The site on the Peptostreptococcus HTH-type transcriptional regulator SarZ poses a mixed chemical problem. Along one helix, arginines and a lysine sit beside exposed hydrophobic side chains and polar amides. A binder covering this surface has to compensate for the water it displaces from the charged and polar groups.

Target sequence: MINSLGRLISILYRKGNIYKNMILEDFNITASEQPFLSSLFNEDGVSQEYLSSKLLLDKASTTRSLQSLIDKGYIKKKRDDNDKRINRIFLTEKSKSIEKEIKARLENWNDILTSDLNESEKEMAYLILNKMVNNLNSCKKR

The starting design is a 65-residue minibinder that meets the site with two helices and their connecting loop: MTPAEARAEQQLLKADYREERREIREEIKDPDVRRRALKQLDRNIGAEWQALTDFLEEHPGEEDQ

In silico complex, binder last:
């Protein structure tokens, strides 16, 4: 019987990417770009390194996604006023104007994922998945 | 994971690929977004396939009885 957690996680990841590409198509925002916008909607003006670390993505992937969003006019990069070695990432008015719509569409995906879960199960899913993520971070340090 | 489970997962991955490829072609209308989604699917499926292949190469001759 094939019921590995790895396979289930992979299916959710791939299906989530398809869904995100589909629902964000008219904004020309991809599944790879979406996490950066969502992070900035919650905390604007953070460094590129902070985004890479927070999203657990390598530097090359972060650079590509941020550059794509810059090219599309959704974000801009500005050198930090106090430390010129740091580049800060800011939302543009274009991205701010669509924030509410993007959040609503992404919430619908969460509703699909959790449609058969009660509130206690939703909370448990969050806690369990975060524990798994944290376990991977500890494993890498060993 | 056993080698038999890994081989079974590779077969499931083939079916996943066919279904997900069809889903992208049917649901994503913008040609550029569709092309990028298909490339992303190819990369993800390929990486998962390679991980299973690497496991099987590290465990030759182990059979799920």
């Amino acid at each position: 019987m094939i019921n590995s957690l790895g396979r289930l996680i992979s299916i959710l990841y791939r299906k989530g990417n398809i869904y995100k590409n589909m629902i964000l198509e008219d904004f020309n925002i991809t599944a790879s770009e979406q996490p950066f916008l969502s992070s900035l909607f919650n905390e604007d003006g953070v460094s590129q390194e902070y985004l890479s670390s927070k999203l657990l993505l390598d530097k090359a992937s972060t650079t590509r996604s941020l550059q794509s969003l810059i090219d599309k006019g959704y974000i801009k990069k500005k050198r930090d006023d106090n430390d010129k070695r740091i580049n800060r990432i800011f939302l543009t008015e274009k991205s701010k104007s669509i924030e509410k719509e993007i959040k609503a569409r992404l919430e619908n995906w969460n509703d699909i994922l959790t449609s058969d879960l009660n509130e206690s199960e939703k909370e448990m899913a969050y806690l369990i998945l975060n524990k798994m993520v944290n376990n991977l971070n500890s494993c890498k340090k060993r | 994971m056993t080698p038999a489970e890994a081989r079974a997962e590779q077969q499931l991955l083939k079916a996943d690929y066919r279904e997900e490829r069809r889903e992208i072609r049917e649901e994503i209308k913008d040609p550029d977004v569709r092309r990028r989604a298909l490339k992303q699917l190819d990369r993800n499926i390929g990486a998962e396939w390679q991980a299973l292949t690497d496991f099987l190469e590290e465990h030759p001759g182990e059979e799920d009885q």

All structures and outcomes here are computed predictions, with no affinity measurements behind them. Each round mutates the best design so far, the incumbent, and is compared with it.

## Round 1: E19M+Q40M

Binder E19, in helix 1, only grazes target K15. Binder Q40, in helix 2, lies against target N17 and hydrogen-bonds to N21 and S32. The pair is predicted to be harmful.

M19 makes no lasting contact, while M40 rests against target N17, A31 and S32. Methionine cannot replace the amide's hydrogen bonds, which may explain the loss.

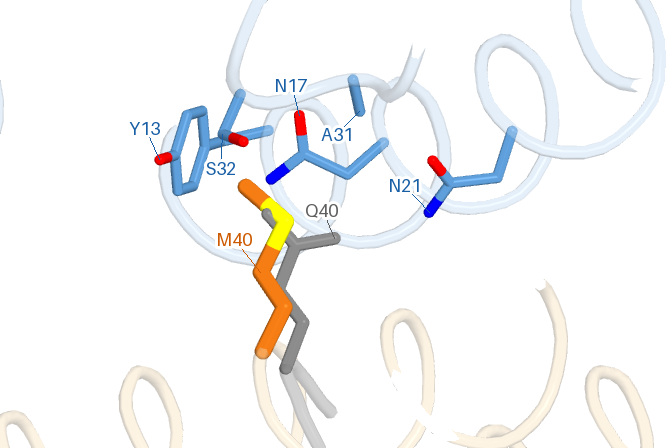
Q40M near target N17, N21, A31 and S32, with the old side chain gray, the new one orange and target residues blue. Throughout, dashed lines are the polar contacts of just the one model drawn; the description keeps to bonds found in a majority of the models.

## Round 2: E19T+A37L

Binder E19 skims target K15, and A37 in helix 2 sits against target N21. The variant ranks far lower, with no reliable placement on the target. Leucine may be too large for this close approach, though threonine could also weaken helix 1.

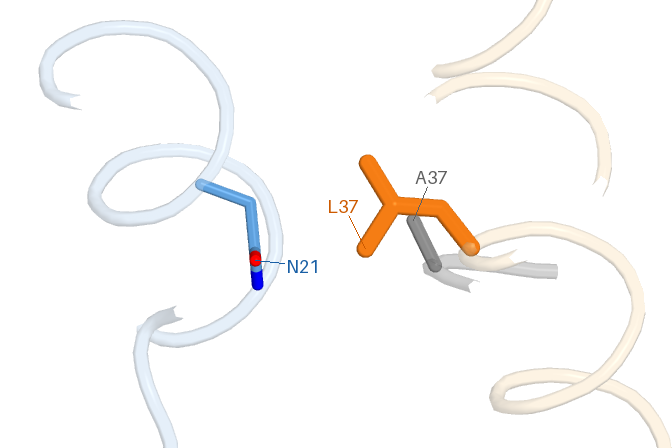
A37L beside target N21.

## Round 3: E5R+D16S

In binder helix 1, E5 brushes target M1, and D16 forms salt bridges with target R7 and R14. Computed binding goes down sharply, and the arrangement of the complex becomes uncertain. Removing an acid and adding a base probably makes a poor match for this positive patch.

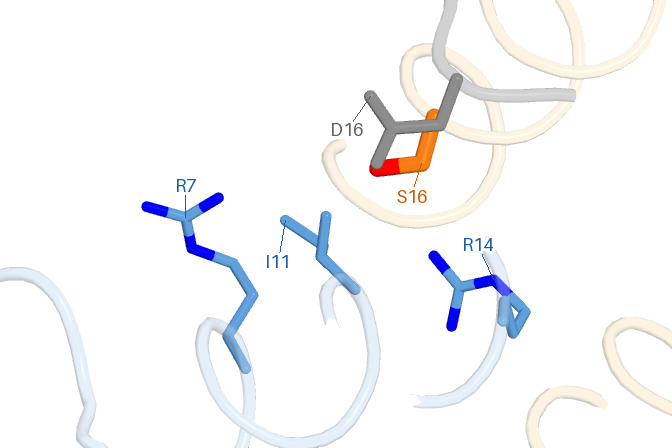
D16S with target R7, I11 and R14.

## Round 4: E19I+I24L

Binder E19 is marginally in contact with target K15, while I24, further along helix 1, leans on target I18. These mutations are predicted to destabilize the complex severely. No trustworthy pose emerges, and the old contacts do not explain so large an effect.

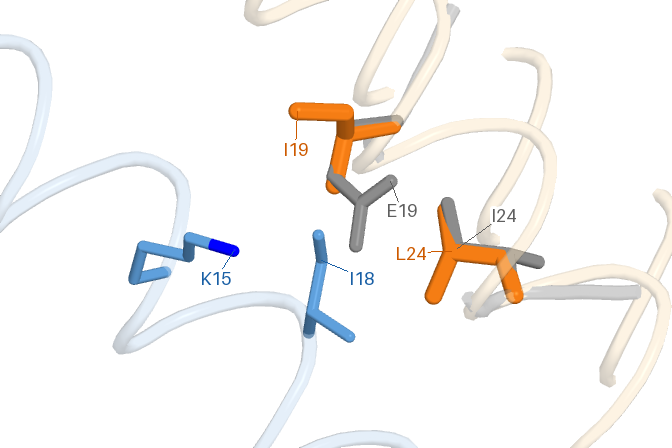
E19I+I24L laid onto the earlier design's pose, next to target K15 and I18.

## Round 5: K29H+A37S

Binder K29, in the loop, hydrogen-bonds through its backbone to target E25, and binder A37 touches target N21. The variant ranks higher and replaces the starting design as the incumbent.

H29 keeps the backbone bond. S37 still fits against target N21 and adds a hydrogen bond to it, as binder Q40 gives up its own. Binder R36 trades target N28 for a salt bridge with E33 and a hydrogen bond to S68. A small hydroxyl facing an amide is a plausible source of the gain, but neither mutation is tested alone.

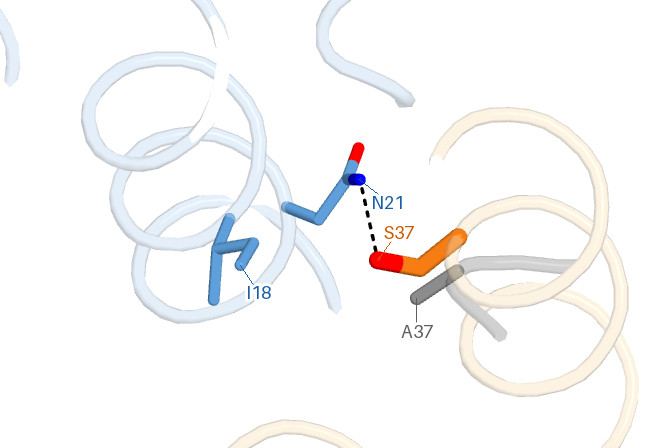
A37S with target I18 and N21.

## Round 6: E20D+E48N

Binder E20 and E48 form salt bridges to target R14 from different helices, and E20 also touches target I18. The combination is predicted to be very harmful, leaving no dependable model of the interface. Both side chains get shorter and one loses its charge, which likely undoes the grip on the arginine.

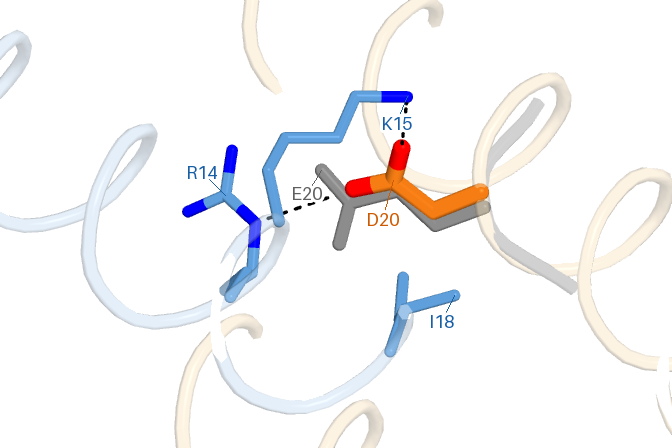
E20D near target R14, K15 and I18.

## Round 7: D16A+I28V

Binder D16 pairs with target R7 and R14, while I28 in the loop nestles against target N21 and M22. Computed binding drops steeply, and the new contacts cannot be assigned. The missing carboxylate is a likely cause, with the smaller loop side chain perhaps adding to it.

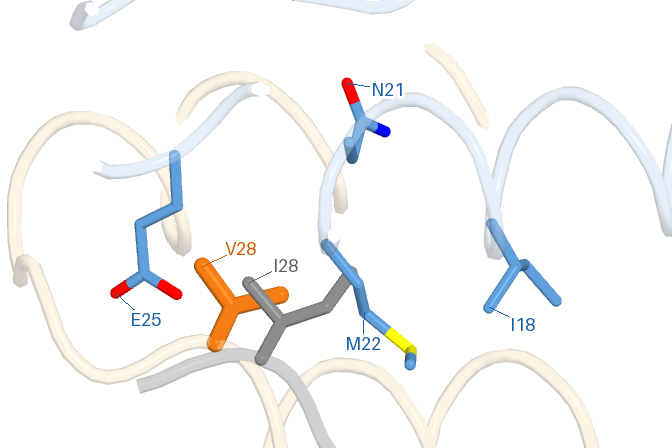
I28V among target I18, N21, M22 and E25.

## Round 8: E27P+E48Q

Binder E27, at the end of helix 1, touches target M22, and binder E48 pairs with target R14. This variant ranks much lower and has no convincing bound pose. Proline may distort the end of the helix, and glutamine cannot maintain a salt bridge.

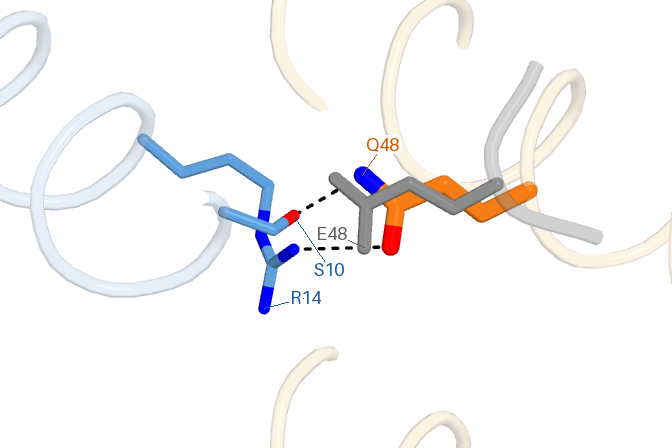
E48Q beside target S10 and R14.

## Round 9: E20Q+D32E

Binder E20 lies along target R14 and I18, pairing with the arginine. D32, early in binder helix 2, hardly reaches target N28. The variant is predicted to bind far more weakly.

Q20 still hydrogen-bonds to target R14 and touches K15 and I18, while E32 finds no stable partner. Since position 32 had little contact to lose, the likelier explanation is that a neutral hydrogen bond substitutes poorly for the charge pair.

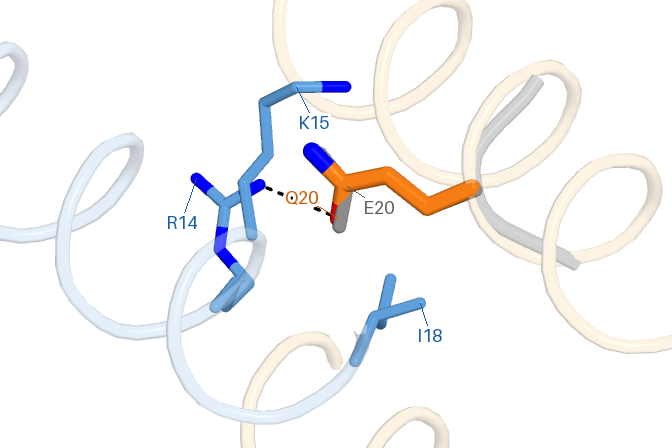
E20Q with target R14, K15 and I18.

## Round 10: I28E+S37N

Binder I28 covers target N21 and M22, and binder S37 hydrogen-bonds to that same asparagine. The changes are predicted to destabilize the complex greatly, and its geometry is unresolved. A charge beside the target methionine may be costly, as may extra bulk at position 37.

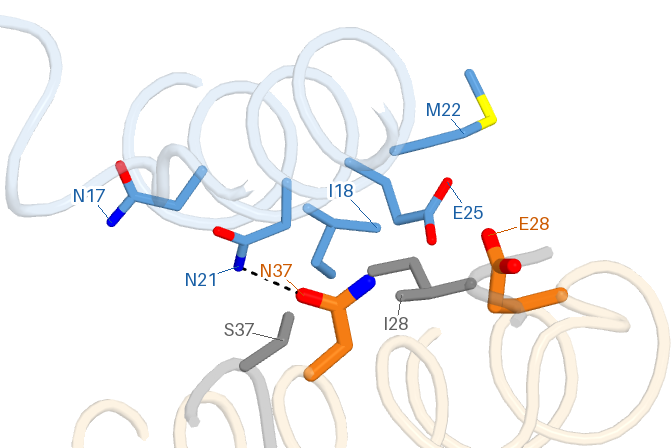
I28E+S37N near target N21, M22 and E25.

## Round 11: D16A+Q40R

Binder D16 bridges target R7 and R14, while Q40 touches target N17 and hydrogen-bonds to S32. Computed binding falls a long way, with no credible pose to inspect. Both mutations make the binder more positive, which probably works against it on a basic surface.

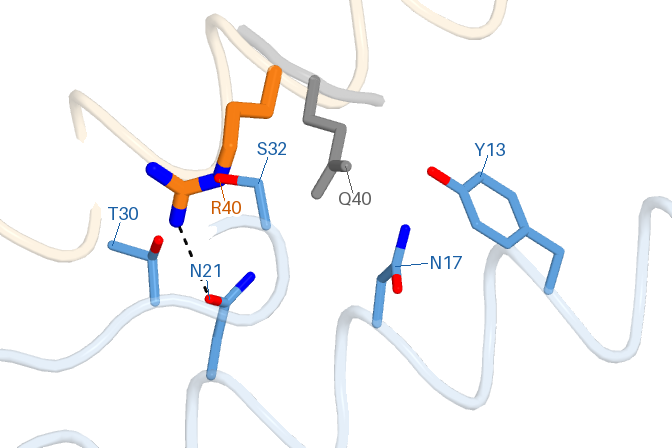
Q40R among target Y13, N17, N21 and S32.

## Round 12: E23V+S37H

Binder E23, in helix 1, forms a salt bridge with target K15 and touches I18. Binder S37 bonds to target N21. The pair is predicted to be strongly harmful, and the binder cannot be placed reliably. Crowding by histidine would fit the earlier leucine and asparagine results, although E23V also removes a charge.

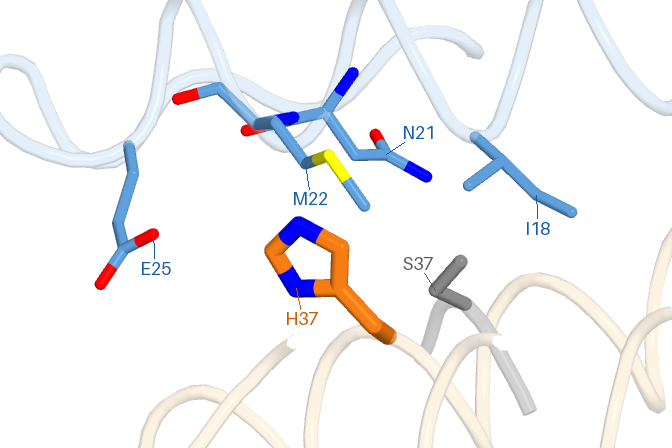
S37H with target I18, N21, M22 and E25.

## Round 13: A8G+E23S

Binder A8, in helix 1, rests on target I2, and E23 engages target K15 and I18. The variant ranks lower. G8 has no persistent contact, and S23 only brushes target I18. Lost packing, the lost salt bridge and glycine's flexibility could all contribute.

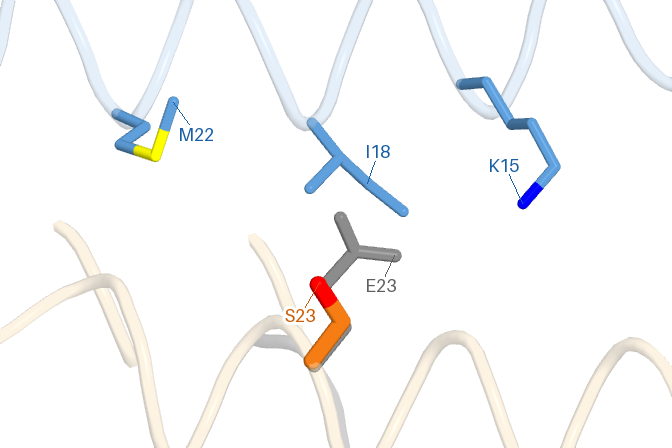
E23S near target K15, I18 and M22.

## Round 14: D16E+Q40R

Binder D16 holds target R7 and R14, and Q40 meets target N17 and S32. Predicted binding is much weaker, and no clear pose results. Glutamate keeps the charge but may misplace it. Q40R could equally be responsible, so this does not show that the acid's length matters.

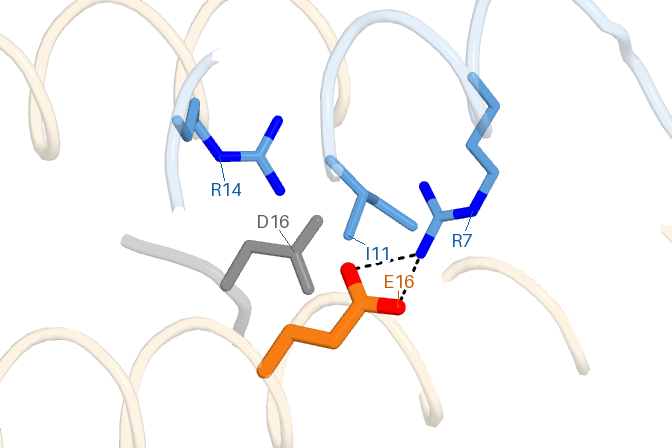
D16E with target R7, I11 and R14.

## Round 15: L12Q+E23Q

In binder helix 1, L12 lies against target I2 and R7, while E23 pairs with target K15 and touches I18. Computed binding goes down.

Q12 scarcely reaches target R7, and binder A8 also loses target I2. Q23 keeps the I18 contact, while binder E20 picks up the salt bridge to K15. With that lysine still paired, the loss of hydrophobic cover on target I2 is a reasonable suspect.

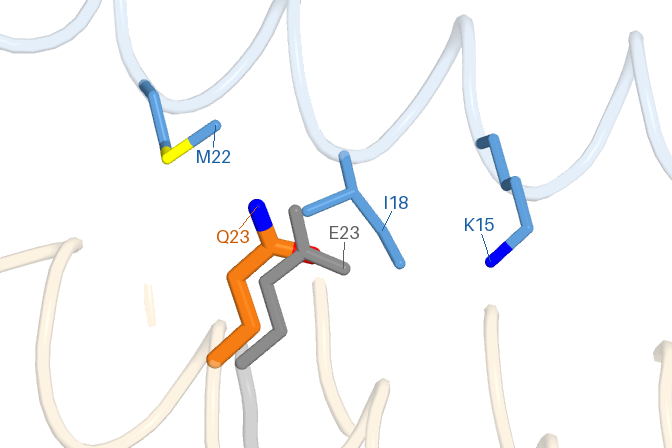
E23Q beside target K15, I18 and M22.

## Round 16: E23F+I24V

Binder E23 and I24 both touch target I18, and E23 also pairs with target K15. The mutations are predicted to be harmless, ranking about level, so the incumbent stays.

F23 spreads over target I18 and M22, V24 retains I18, and binder E19 takes over the bridge to target K15. The new packing may offset the hydrogen bonds that binder R36 and Q40 lose to target S68 and S32.

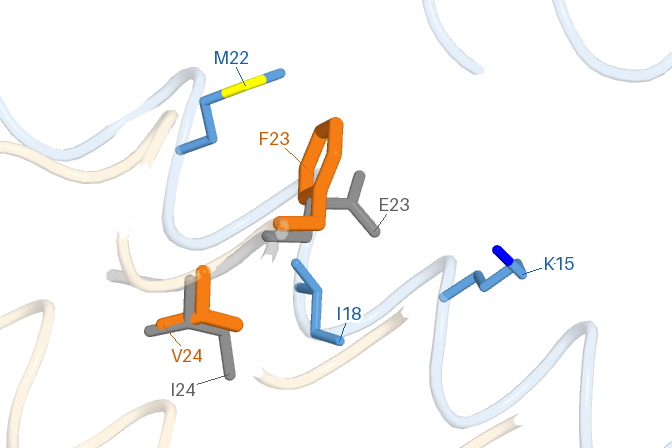
E23F+I24V with target K15, I18 and M22.

## Round 17: I24Y+D32N

Binder I24 contacts target I18, and D32 grazes target N28. This pair is predicted to destabilize the complex.

Y24 lies against target I18 and N21, hydrogen-bonding to N21 and to the I18 backbone, while N32 has no steady partner. However, binder V33 loses its packing against target N21 and E25, as does S37 against N21. The ring may gain its contacts by displacing helix 2.

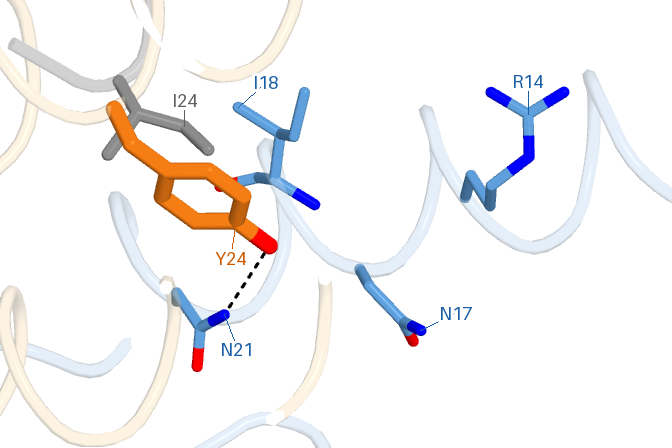
I24Y among target R14, N17, I18 and N21.

## Round 18: E27L+R36Q

Binder E27 touches target M22. Binder R36, in helix 2, rests on target T30, pairs with E33 and hydrogen-bonds to S68, but also sits near the positive K72. The variant is predicted to bind more tightly and becomes the incumbent.

L27 keeps the contact with target M22, and Q36 keeps only target T30. Leucine is a natural partner for methionine, and glutamine removes a likely repulsion. Either or both may outweigh the polar bonds given up.

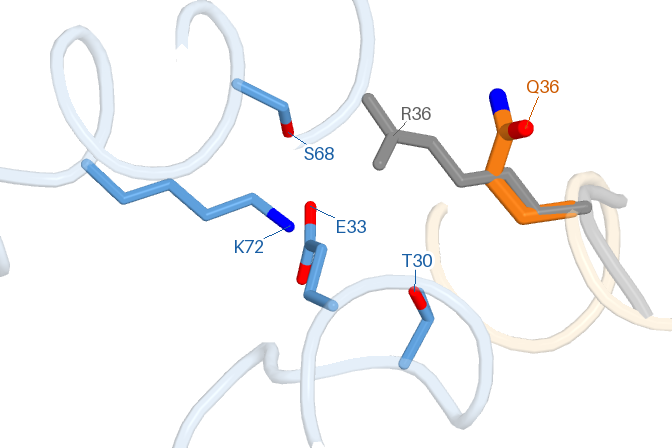
R36Q with target T30, E33, S68 and K72.

## Round 19: E20Q+N44F

Binder E20 pairs with target R14 and touches I18, while N44 in helix 2 lies against the same arginine. The variant ranks far below the incumbent.

Q20 hydrogen-bonds to target R14 and keeps I18, and F44 contacts target Y13, R14 and N17. As in round 9, neutralizing E20 is the likely cost, and broader packing does not rescue the pair.

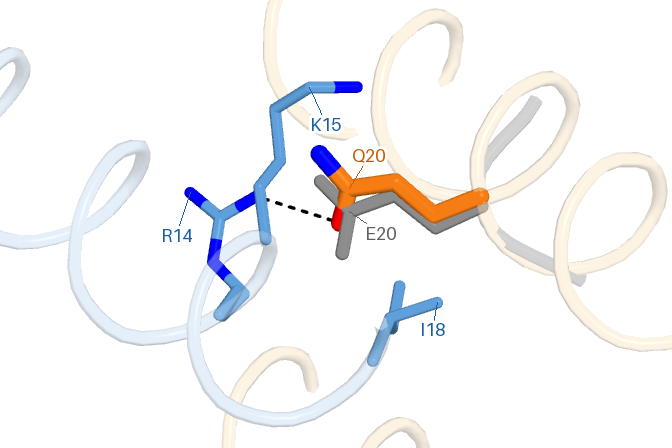
E20Q beside target R14, K15 and I18.

## What the predictions favor

The best design comes from round 18 and carries E27L+K29H+R36Q+S37 in place of the starting residues, the last from A37S. It ranks far higher than the start, with a confidently predicted interface.

Final sequence: MTPAEARAEQQLLKADYREERREIRELIHDPDVRRQSLKQLDRNIGAEWQALTDFLEEHPGEEDQ

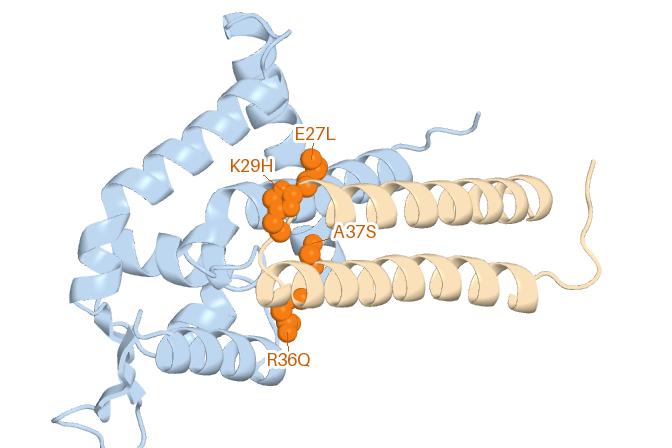
The final complex, with the target pale blue, the binder pale orange and side chains that differ from the start as orange spheres.

The predictions favor acids at binder positions 16, 20 and 48 around target R14, with D16 also reaching R7. Every variant altering one of them ranks far lower, though always with a second mutation present. The acid at position 23 looks more replaceable when packing is kept and a neighbor pairs with target K15.

Around target I18 and M22, the favored binder side chains are moderately sized and hydrophobic, as in I24, L27 and I28. L12 is also worth keeping against target R7. The binder's loop backbone bonds to target E25, with V33 packed alongside. Helix 2 is best served by a small serine at 37 facing target N21, and by neutral amides at 36 and 40 facing target T30 and S32.

The predictions argue against neutralizing the acidic cluster, adding positive charge, enlarging position 37 or placing a bulky ring at 24. They also caution against proline at 27 and a charge at 28.